# Fitting a nanobody to muconolactone Delta-isomerase

How can a binder cover greasy side chains while accommodating the charges beside them? This site on an archaeal muconolactone Delta-isomerase poses that problem: a helix mixes leucine and valine with arginine and aspartate, near loops bearing further leucine and histidine. No binding assay stands behind this account; the structures and all effects on binding are a model's predictions.

Target: MKFLILWSFKKIALTPDLVRAVLDMRAYAKRLKDDGKLEVHYHIVGRHGGAWILNVESNEELENLIAGMPVYNYAEYEIYPLTEMR

Starting nanobody: QVQLQESGGGLVQAGGSLRLSCAASGSISGMDGLGWYRQAPGKQRELVAVILEGETLYADSVKGRFTISRDNAKNTVYLQMDSLRPEDTAVYYCNAETVSRGRSEYWGQGTQVTVSS

Predicted starting complex, target first:
Amino acid sequence: MKFLILWSFKKIALTPDLVRAVLDMRAYAKRLKDDGKLEVHYHIVGRHGGAWILNVESNEELENLIAGMPVYNYAEYEIYPLTEMR
Amino acid sequence: QVQLQESGGGLVQAGGSLRLSCAASGSISGMDGLGWYRQAPGKQRELVAVILEGETLYADSVKGRFTISRDNAKNTVYLQMDSLRPEDTAVYYCNAETVSRGRSEYWGQGTQVTVSS
């Protein structure tokens, strides 16, 4: 099952914890790519956020991967289920 | 090892401007985070501005007045400080961080900024 995730930072105070979470996102993304769960990810031009395509086996797995993002508590998410065209 | 050296601090009147520079002894293009912290007398050190993955983030107290930037060719990070206020008085520290081979963090010695009313 494939999902497009658009995420962006909330209005939040700049703190060292936020910086650490952002820096940890690179390692998290690499781990998900190595596991075949993250197909592609892009920075959204002109915004503080990204576009991820996740490949998961269930909605529960999807929720767990999103909640596991280091920036989970600092960001907002839009989730779009995807299927193949014809 | 990367060594960081701040410069450009000094005494300035309220409403004035300063530009801080942070020269690195090695390439900053490999750094994952580049930032400025400040510490006023008797206060905890606070994060002022940071460059993460090419994006800039600012503390609310300095948004619209301060601009962080970098010049990879010169291995230098800048903090342009405009519309300075007495509460901006502090020692300003440059910080660089990498996570690519495990977490490493580098600090400068600091430069004093004093804003008189």

Residues are numbered sequentially along each chain, without an antibody numbering scheme. Each mutant is made from and compared with the parent, the best design so far. Changes are always in the binder, and the residues they touch belong to the target.

## Tyrosine 58 to asparagine

Binder Tyr58, in CDR2, only grazes target Leu14. Is this mutant predicted to outperform the parent?

Result: No, the two roughly tie, and the parent stays. Asn58 also grazes Leu14, suggesting that the ring contributes little.

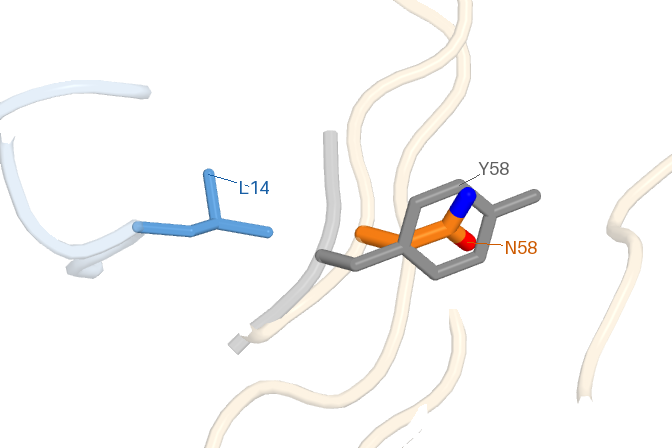
Tyrosine 58 (gray) to asparagine (orange), beside target Leu14 (blue). These views use one predicted model apiece and draw its polar contacts as dashes; the discussion ignores those that don't recur across predictions.

## Glutamate 53 to aspartate

Glu53, in CDR2, forms a salt bridge with target Arg26. How does predicted binding respond?

Result: It is essentially unchanged. Asp53 keeps the bridge, so either length of acid appears to serve.

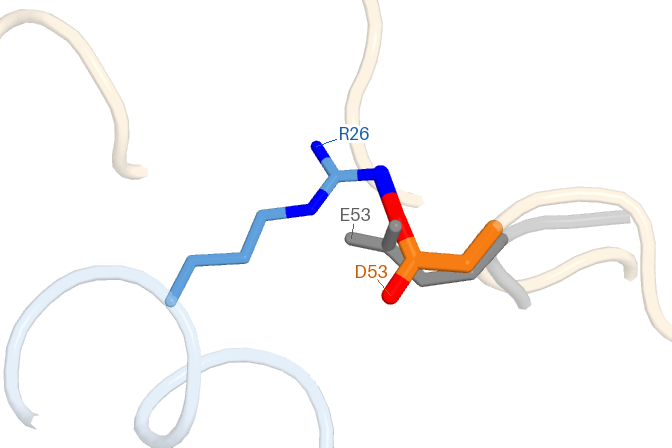
Glutamate 53 to aspartate, with target Arg26.

## Leucine 52 to isoleucine, threonine 56 to serine, glutamate 97 to valine

In CDR2, Leu52 rests against target Val19, Val22 and Leu23, while Thr56 brushes His48. Glu97, in CDR3, lies against Leu23. Are these changes expected to hurt or help?

Result: Neither, and none is kept. Ile52 and Val97 preserve the packing, and Ser56 has no lasting contact. The hydrophobic helix face probably stays similarly covered.

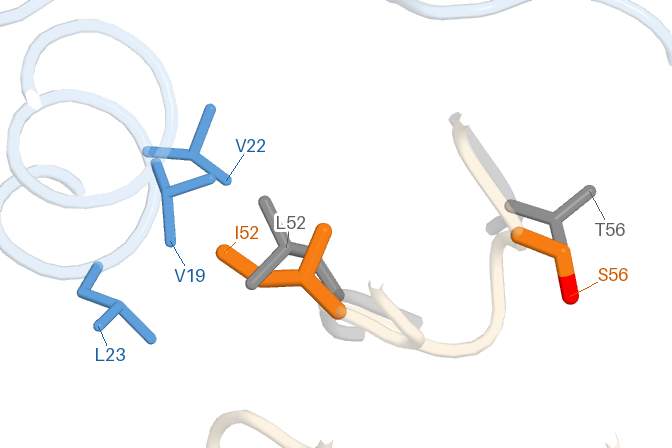
Leucine 52 to isoleucine and threonine 56 to serine, with target Val19, Val22 and Leu23.

## Tyrosine 58 to isoleucine

Tyr58 makes only its marginal contact with target Leu14. Should this mutant beat the parent?

Result: No, predicted binding is about level. Ile58 is equally marginal, so this position seems indifferent to polarity.

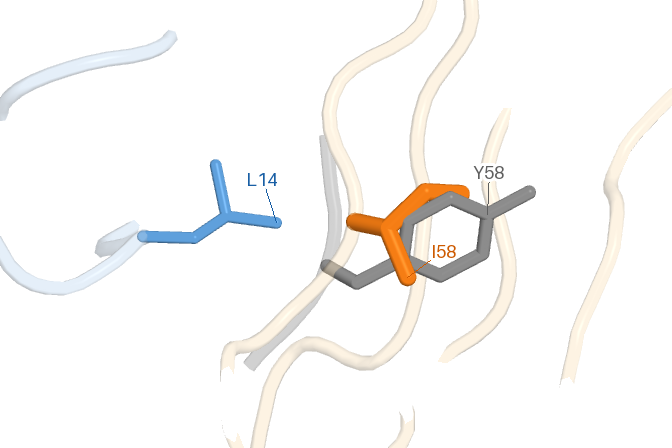
Tyrosine 58 to isoleucine, near target Leu14.

## Tyrosine 58 to leucine, valine 99 to isoleucine, arginine 103 to serine

Tyr58 skims target Leu14. In CDR3, Val99 meets Leu23, and Arg103 pairs with Asp24 while lying near the like-charged Arg20. What is the computed outcome?

Result: Binding is impaired. Leu58 and Ile99 retain the old contacts, but Ser103 merely brushes Arg20. Losing the salt bridge may cost more than relieving the repulsion gains, although no mutant tests this alone.

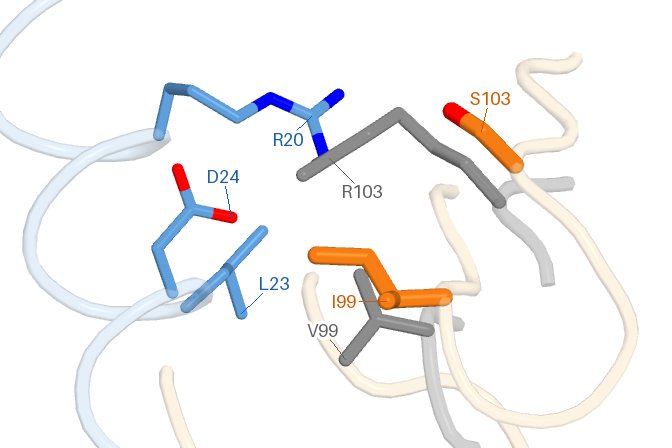
Valine 99 to isoleucine and arginine 103 to serine, with target Arg20, Leu23 and Asp24.

## Leucine 52 to methionine, glutamate 53 to proline, leucine 57 to proline

Leu52 covers the target helix, Glu53 pairs with Arg26, and Leu57, also in CDR2, touches Leu14 and His48. Does the model expect harm or help?

Result: Severe harm, with no reliable placement of the binder. Two prolines could distort CDR2 by restricting its backbone, but the three effects cannot be separated.

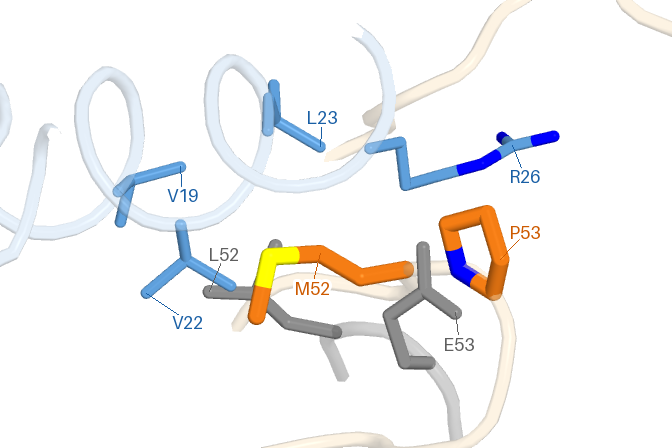
Leucine 52 to methionine and glutamate 53 to proline, with target Val19, Val22, Leu23 and Arg26.

## Glycine 33 to serine, glutamate 53 to tyrosine

Gly33, in CDR1, scarcely reaches target Leu23, and Glu53 bridges to Arg26. Would this mutant outperform the parent?

Result: Yes, it is predicted to bind better and becomes the parent. Ser33 now packs against Leu23. Tyr53 lies against Val22, Leu23 and Arg26 and hydrogen-bonds to the Leu23 backbone. This broader coverage plausibly outweighs losing the salt bridge and binder Val50's contact with Val19, though the changes share the credit.

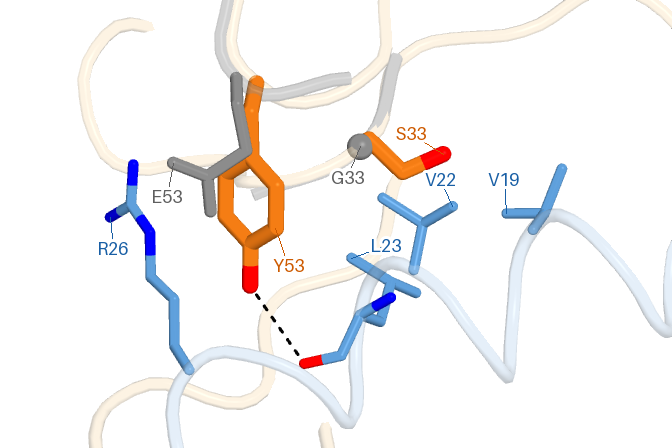
Glutamate 53 to tyrosine and glycine 33 to serine, with target Val19, Val22, Leu23 and Arg26.

## Tyrosine 53 to phenylalanine, valine 99 to phenylalanine

Tyr53 supplies helix packing and a hydrogen bond, and Val99 sits against target Leu23. How does modelled binding fare?

Result: It is greatly impaired. Phe53 keeps the packing but lacks the hydroxyl for the bond, while Phe99 only skims Leu23 and Asp24. Either loss could matter, and binder Leu47's new contact with Val19 does not compensate.

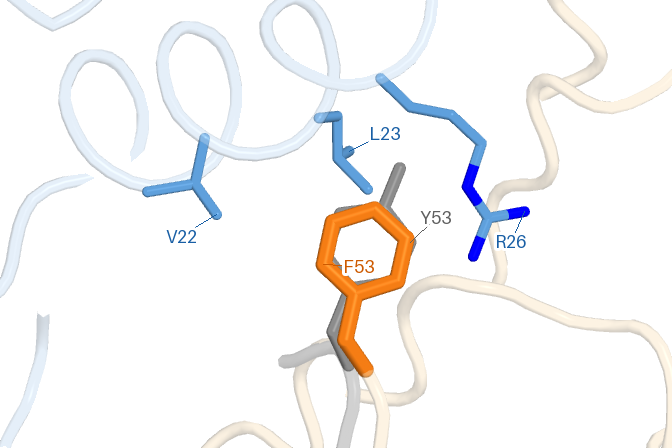
Tyrosine 53 to phenylalanine, with target Val22, Leu23 and Arg26.

## Leucine 52 to glycine, valine 99 to threonine

Leu52 spans target Val19, Val22 and Leu23, and Val99 also touches Leu23. Do these changes hurt or help?

Result: They hurt predicted binding badly. Thr99 still meets Leu23, but Gly52 hardly reaches Val22. The interface rearranges: binder Tyr53 trades Leu23 for Trp7, and binder Val50 leaves Leu14. Removing a central hydrophobic side chain probably lets the binder slip.

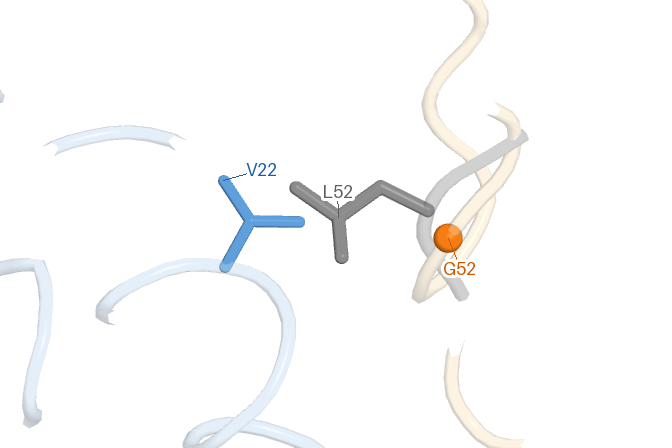
Leucine 52 to glycine near target Val22, with the old binder laid onto the new pose.

## Leucine 52 to lysine

Leu52 nestles among target Val19, Val22 and Leu23. Is this mutant expected to surpass the parent?

Result: No, it falls far behind, with no trustworthy pose. This single change likely fails because it puts a charge on a greasy patch, near the target's positive Arg20.

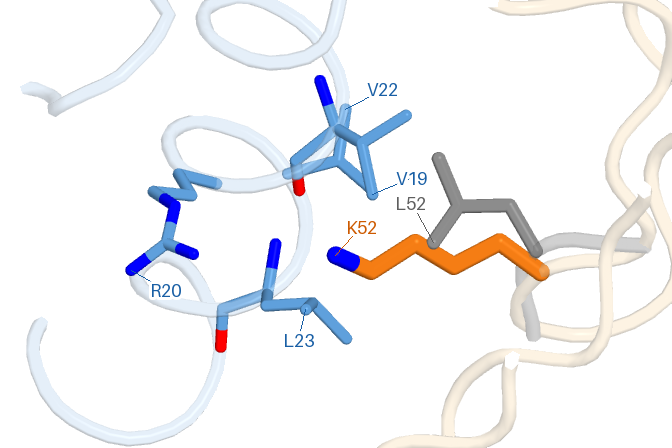
Leucine 52 to lysine, laid onto the parent's pose, with target Val19, Arg20, Val22 and Leu23.

## Leucine 52 to phenylalanine, glutamate 55 to threonine, tyrosine 58 to phenylalanine

Leu52 covers the helix patch, Glu55 in CDR2 hydrogen-bonds to target His43 and His48, and Tyr58 grazes Leu14. What happens to predicted binding?

Result: It weakens. Phe52 misses Leu23, and Thr55 touches His48 without either hydrogen bond. Phe58 stays peripheral, while binder Val50 regains Val19. Poorer shape fit, the lost bonds or both may be responsible.

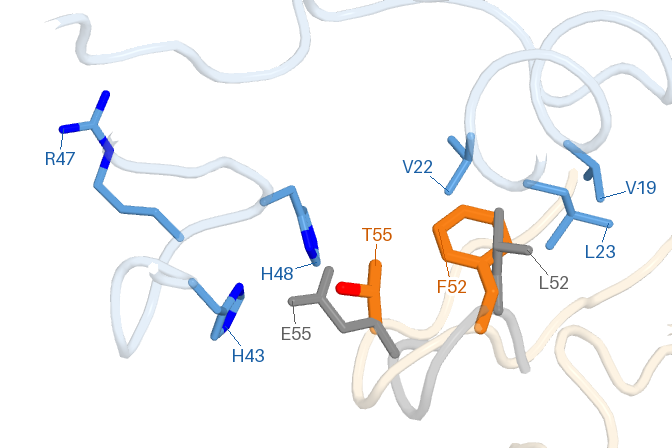
Leucine 52 to phenylalanine and glutamate 55 to threonine, with target Val19, Val22, Leu23, His43 and His48.

## Serine 33 to glycine, leucine 52 to lysine

Ser33 and Leu52 both contact target Leu23, and Leu52 also reaches Val19 and Val22. Is the predicted effect harmful or helpful?

Result: Very harmful, and the binder finds no dependable pose. Lys52 does this by itself, so little can be learned about position 33.

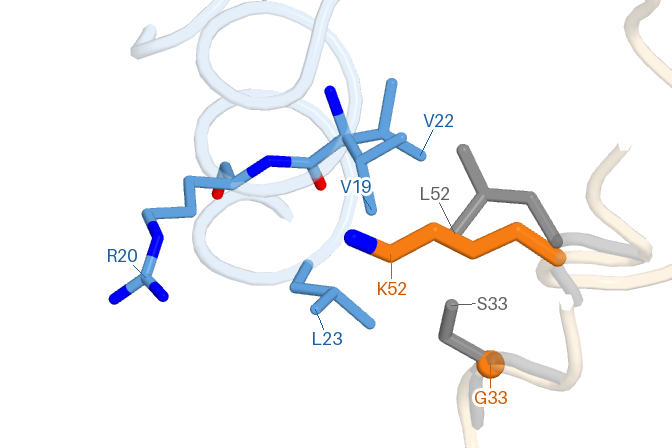
Leucine 52 to lysine and serine 33 to glycine, laid onto the parent's pose, with target Val19, Arg20, Val22 and Leu23.

## Leucine 52 to glycine, valine 99 to isoleucine

Leu52 and Val99 both lean on the target helix, sharing Leu23. Does this mutant outdo the parent?

Result: No, its computed binding is far poorer and its position uncertain. Both Gly52 mutants fare badly with different residues at 99, which points toward the missing leucine.

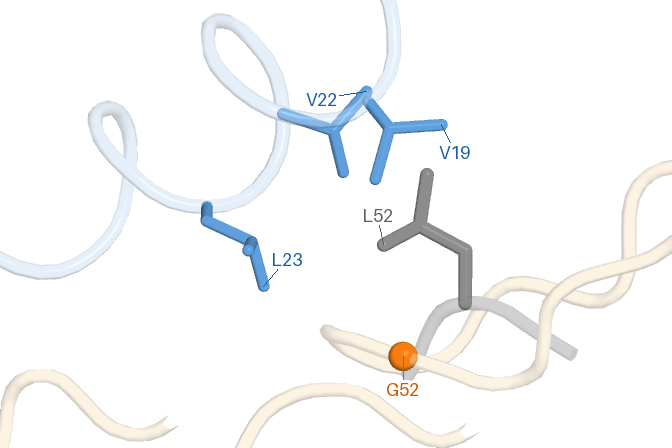
Leucine 52 to glycine, with target Val19, Val22 and Leu23.

## Aspartate 32 to phenylalanine

Asp32, in CDR1, pairs with target Arg26 in the starting design but now only brushes Arg26 and Leu23. What outcome does the model give?

Result: Binding is sharply impaired, with no credible pose. The light contacts do not explain this; a bulky ring might crowd the interface or reshape CDR1.

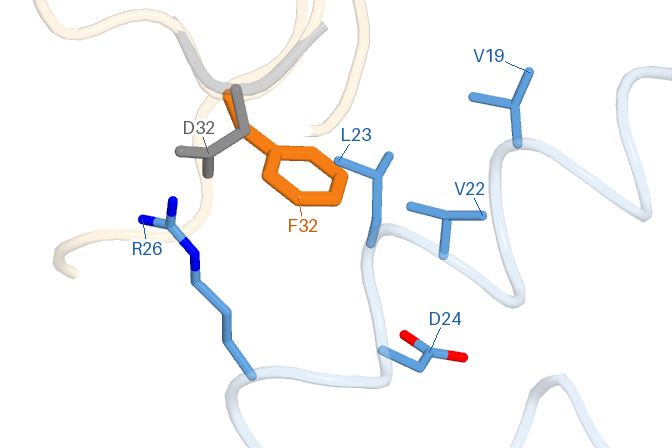
Aspartate 32 to phenylalanine, laid onto the parent's pose, with target Val19, Val22, Leu23, Asp24 and Arg26.

## Leucine 57 to phenylalanine

Leu57 lies against target Leu14 and His48. Will this change hurt or help?

Result: It helps predicted binding, and the mutant becomes the parent. Phe57 keeps both contacts and reaches Phe9 on a target strand. The larger ring appears to cover more nonpolar surface, even as binder Leu47 loses Pro16.

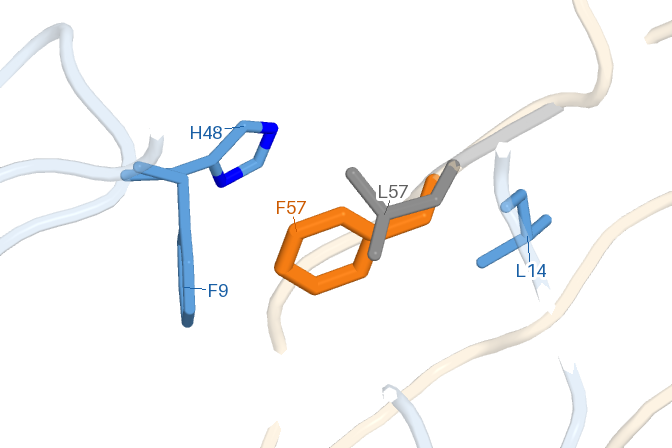
Leucine 57 to phenylalanine, with target Phe9, Leu14 and His48.

## Aspartate 32 to glutamate, leucine 52 to isoleucine, threonine 56 to asparagine

Asp32 grazes target Leu23, Leu52 covers the helix patch, and Thr56 now makes a backbone hydrogen bond with His48. Is this mutant predicted to beat the parent?

Result: Yes, and all three changes are kept. Their own contacts stay the same, but binder Tyr37 gains packing against Pro16, and binder Glu97 forms a salt bridge with Arg20. A subtle reseating may explain the gain, which cannot be assigned to one change.

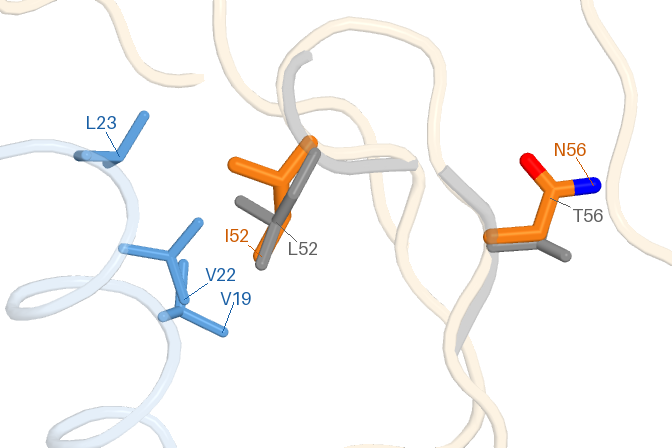
Leucine 52 to isoleucine and threonine 56 to asparagine, with target Val19, Val22 and Leu23.

## The resulting design

The best design carries Glu32, Ser33, Ile52, Tyr53, Asn56 and Phe57. It is predicted to bind far better than the starting nanobody, with a confidently modelled interface.

Final sequence: QVQLQESGGGLVQAGGSLRLSCAASGSISGMESLGWYRQAPGKQRELVAVIIYGENFYADSVKGRFTISRDNAKNTVYLQMDSLRPEDTAVYYCNAETVSRGRSEYWGQGTQVTVSS

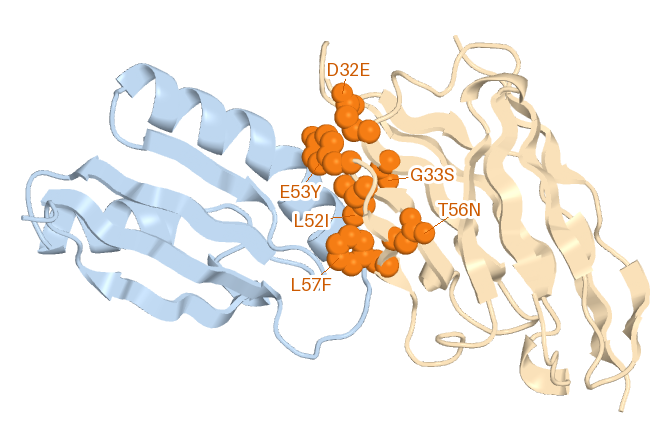
The final complex, with the target pale blue, the binder pale orange and side chains that differ from the start as orange spheres.

## What does this target want?

The predictions favor a branched hydrophobic residue, leucine or isoleucine, at binder position 52, against target Val19, Val22 and Leu23. They favor tyrosine at 53, offering both packing and a hydrogen bond, with binder Ser33 and Val99 also covering Leu23. Phenylalanine at 57 extends the interface to target Phe9, while binder Tyr37, Leu47 and Val50 cover the stretch from target Leu14 to Pro16.

Around this core, the favored design pairs binder Glu55 with target His48, Glu97 with Arg20, and Arg103 with Asp24. Binder position 58 appears tolerant. The predictions argue against lysine or glycine at 52 and phenylalanine at 32. On evidence from combined changes only, they also discourage prolines in CDR2, phenylalanine at 52 or 99, and removing the polar partners at 53, 55 and 103.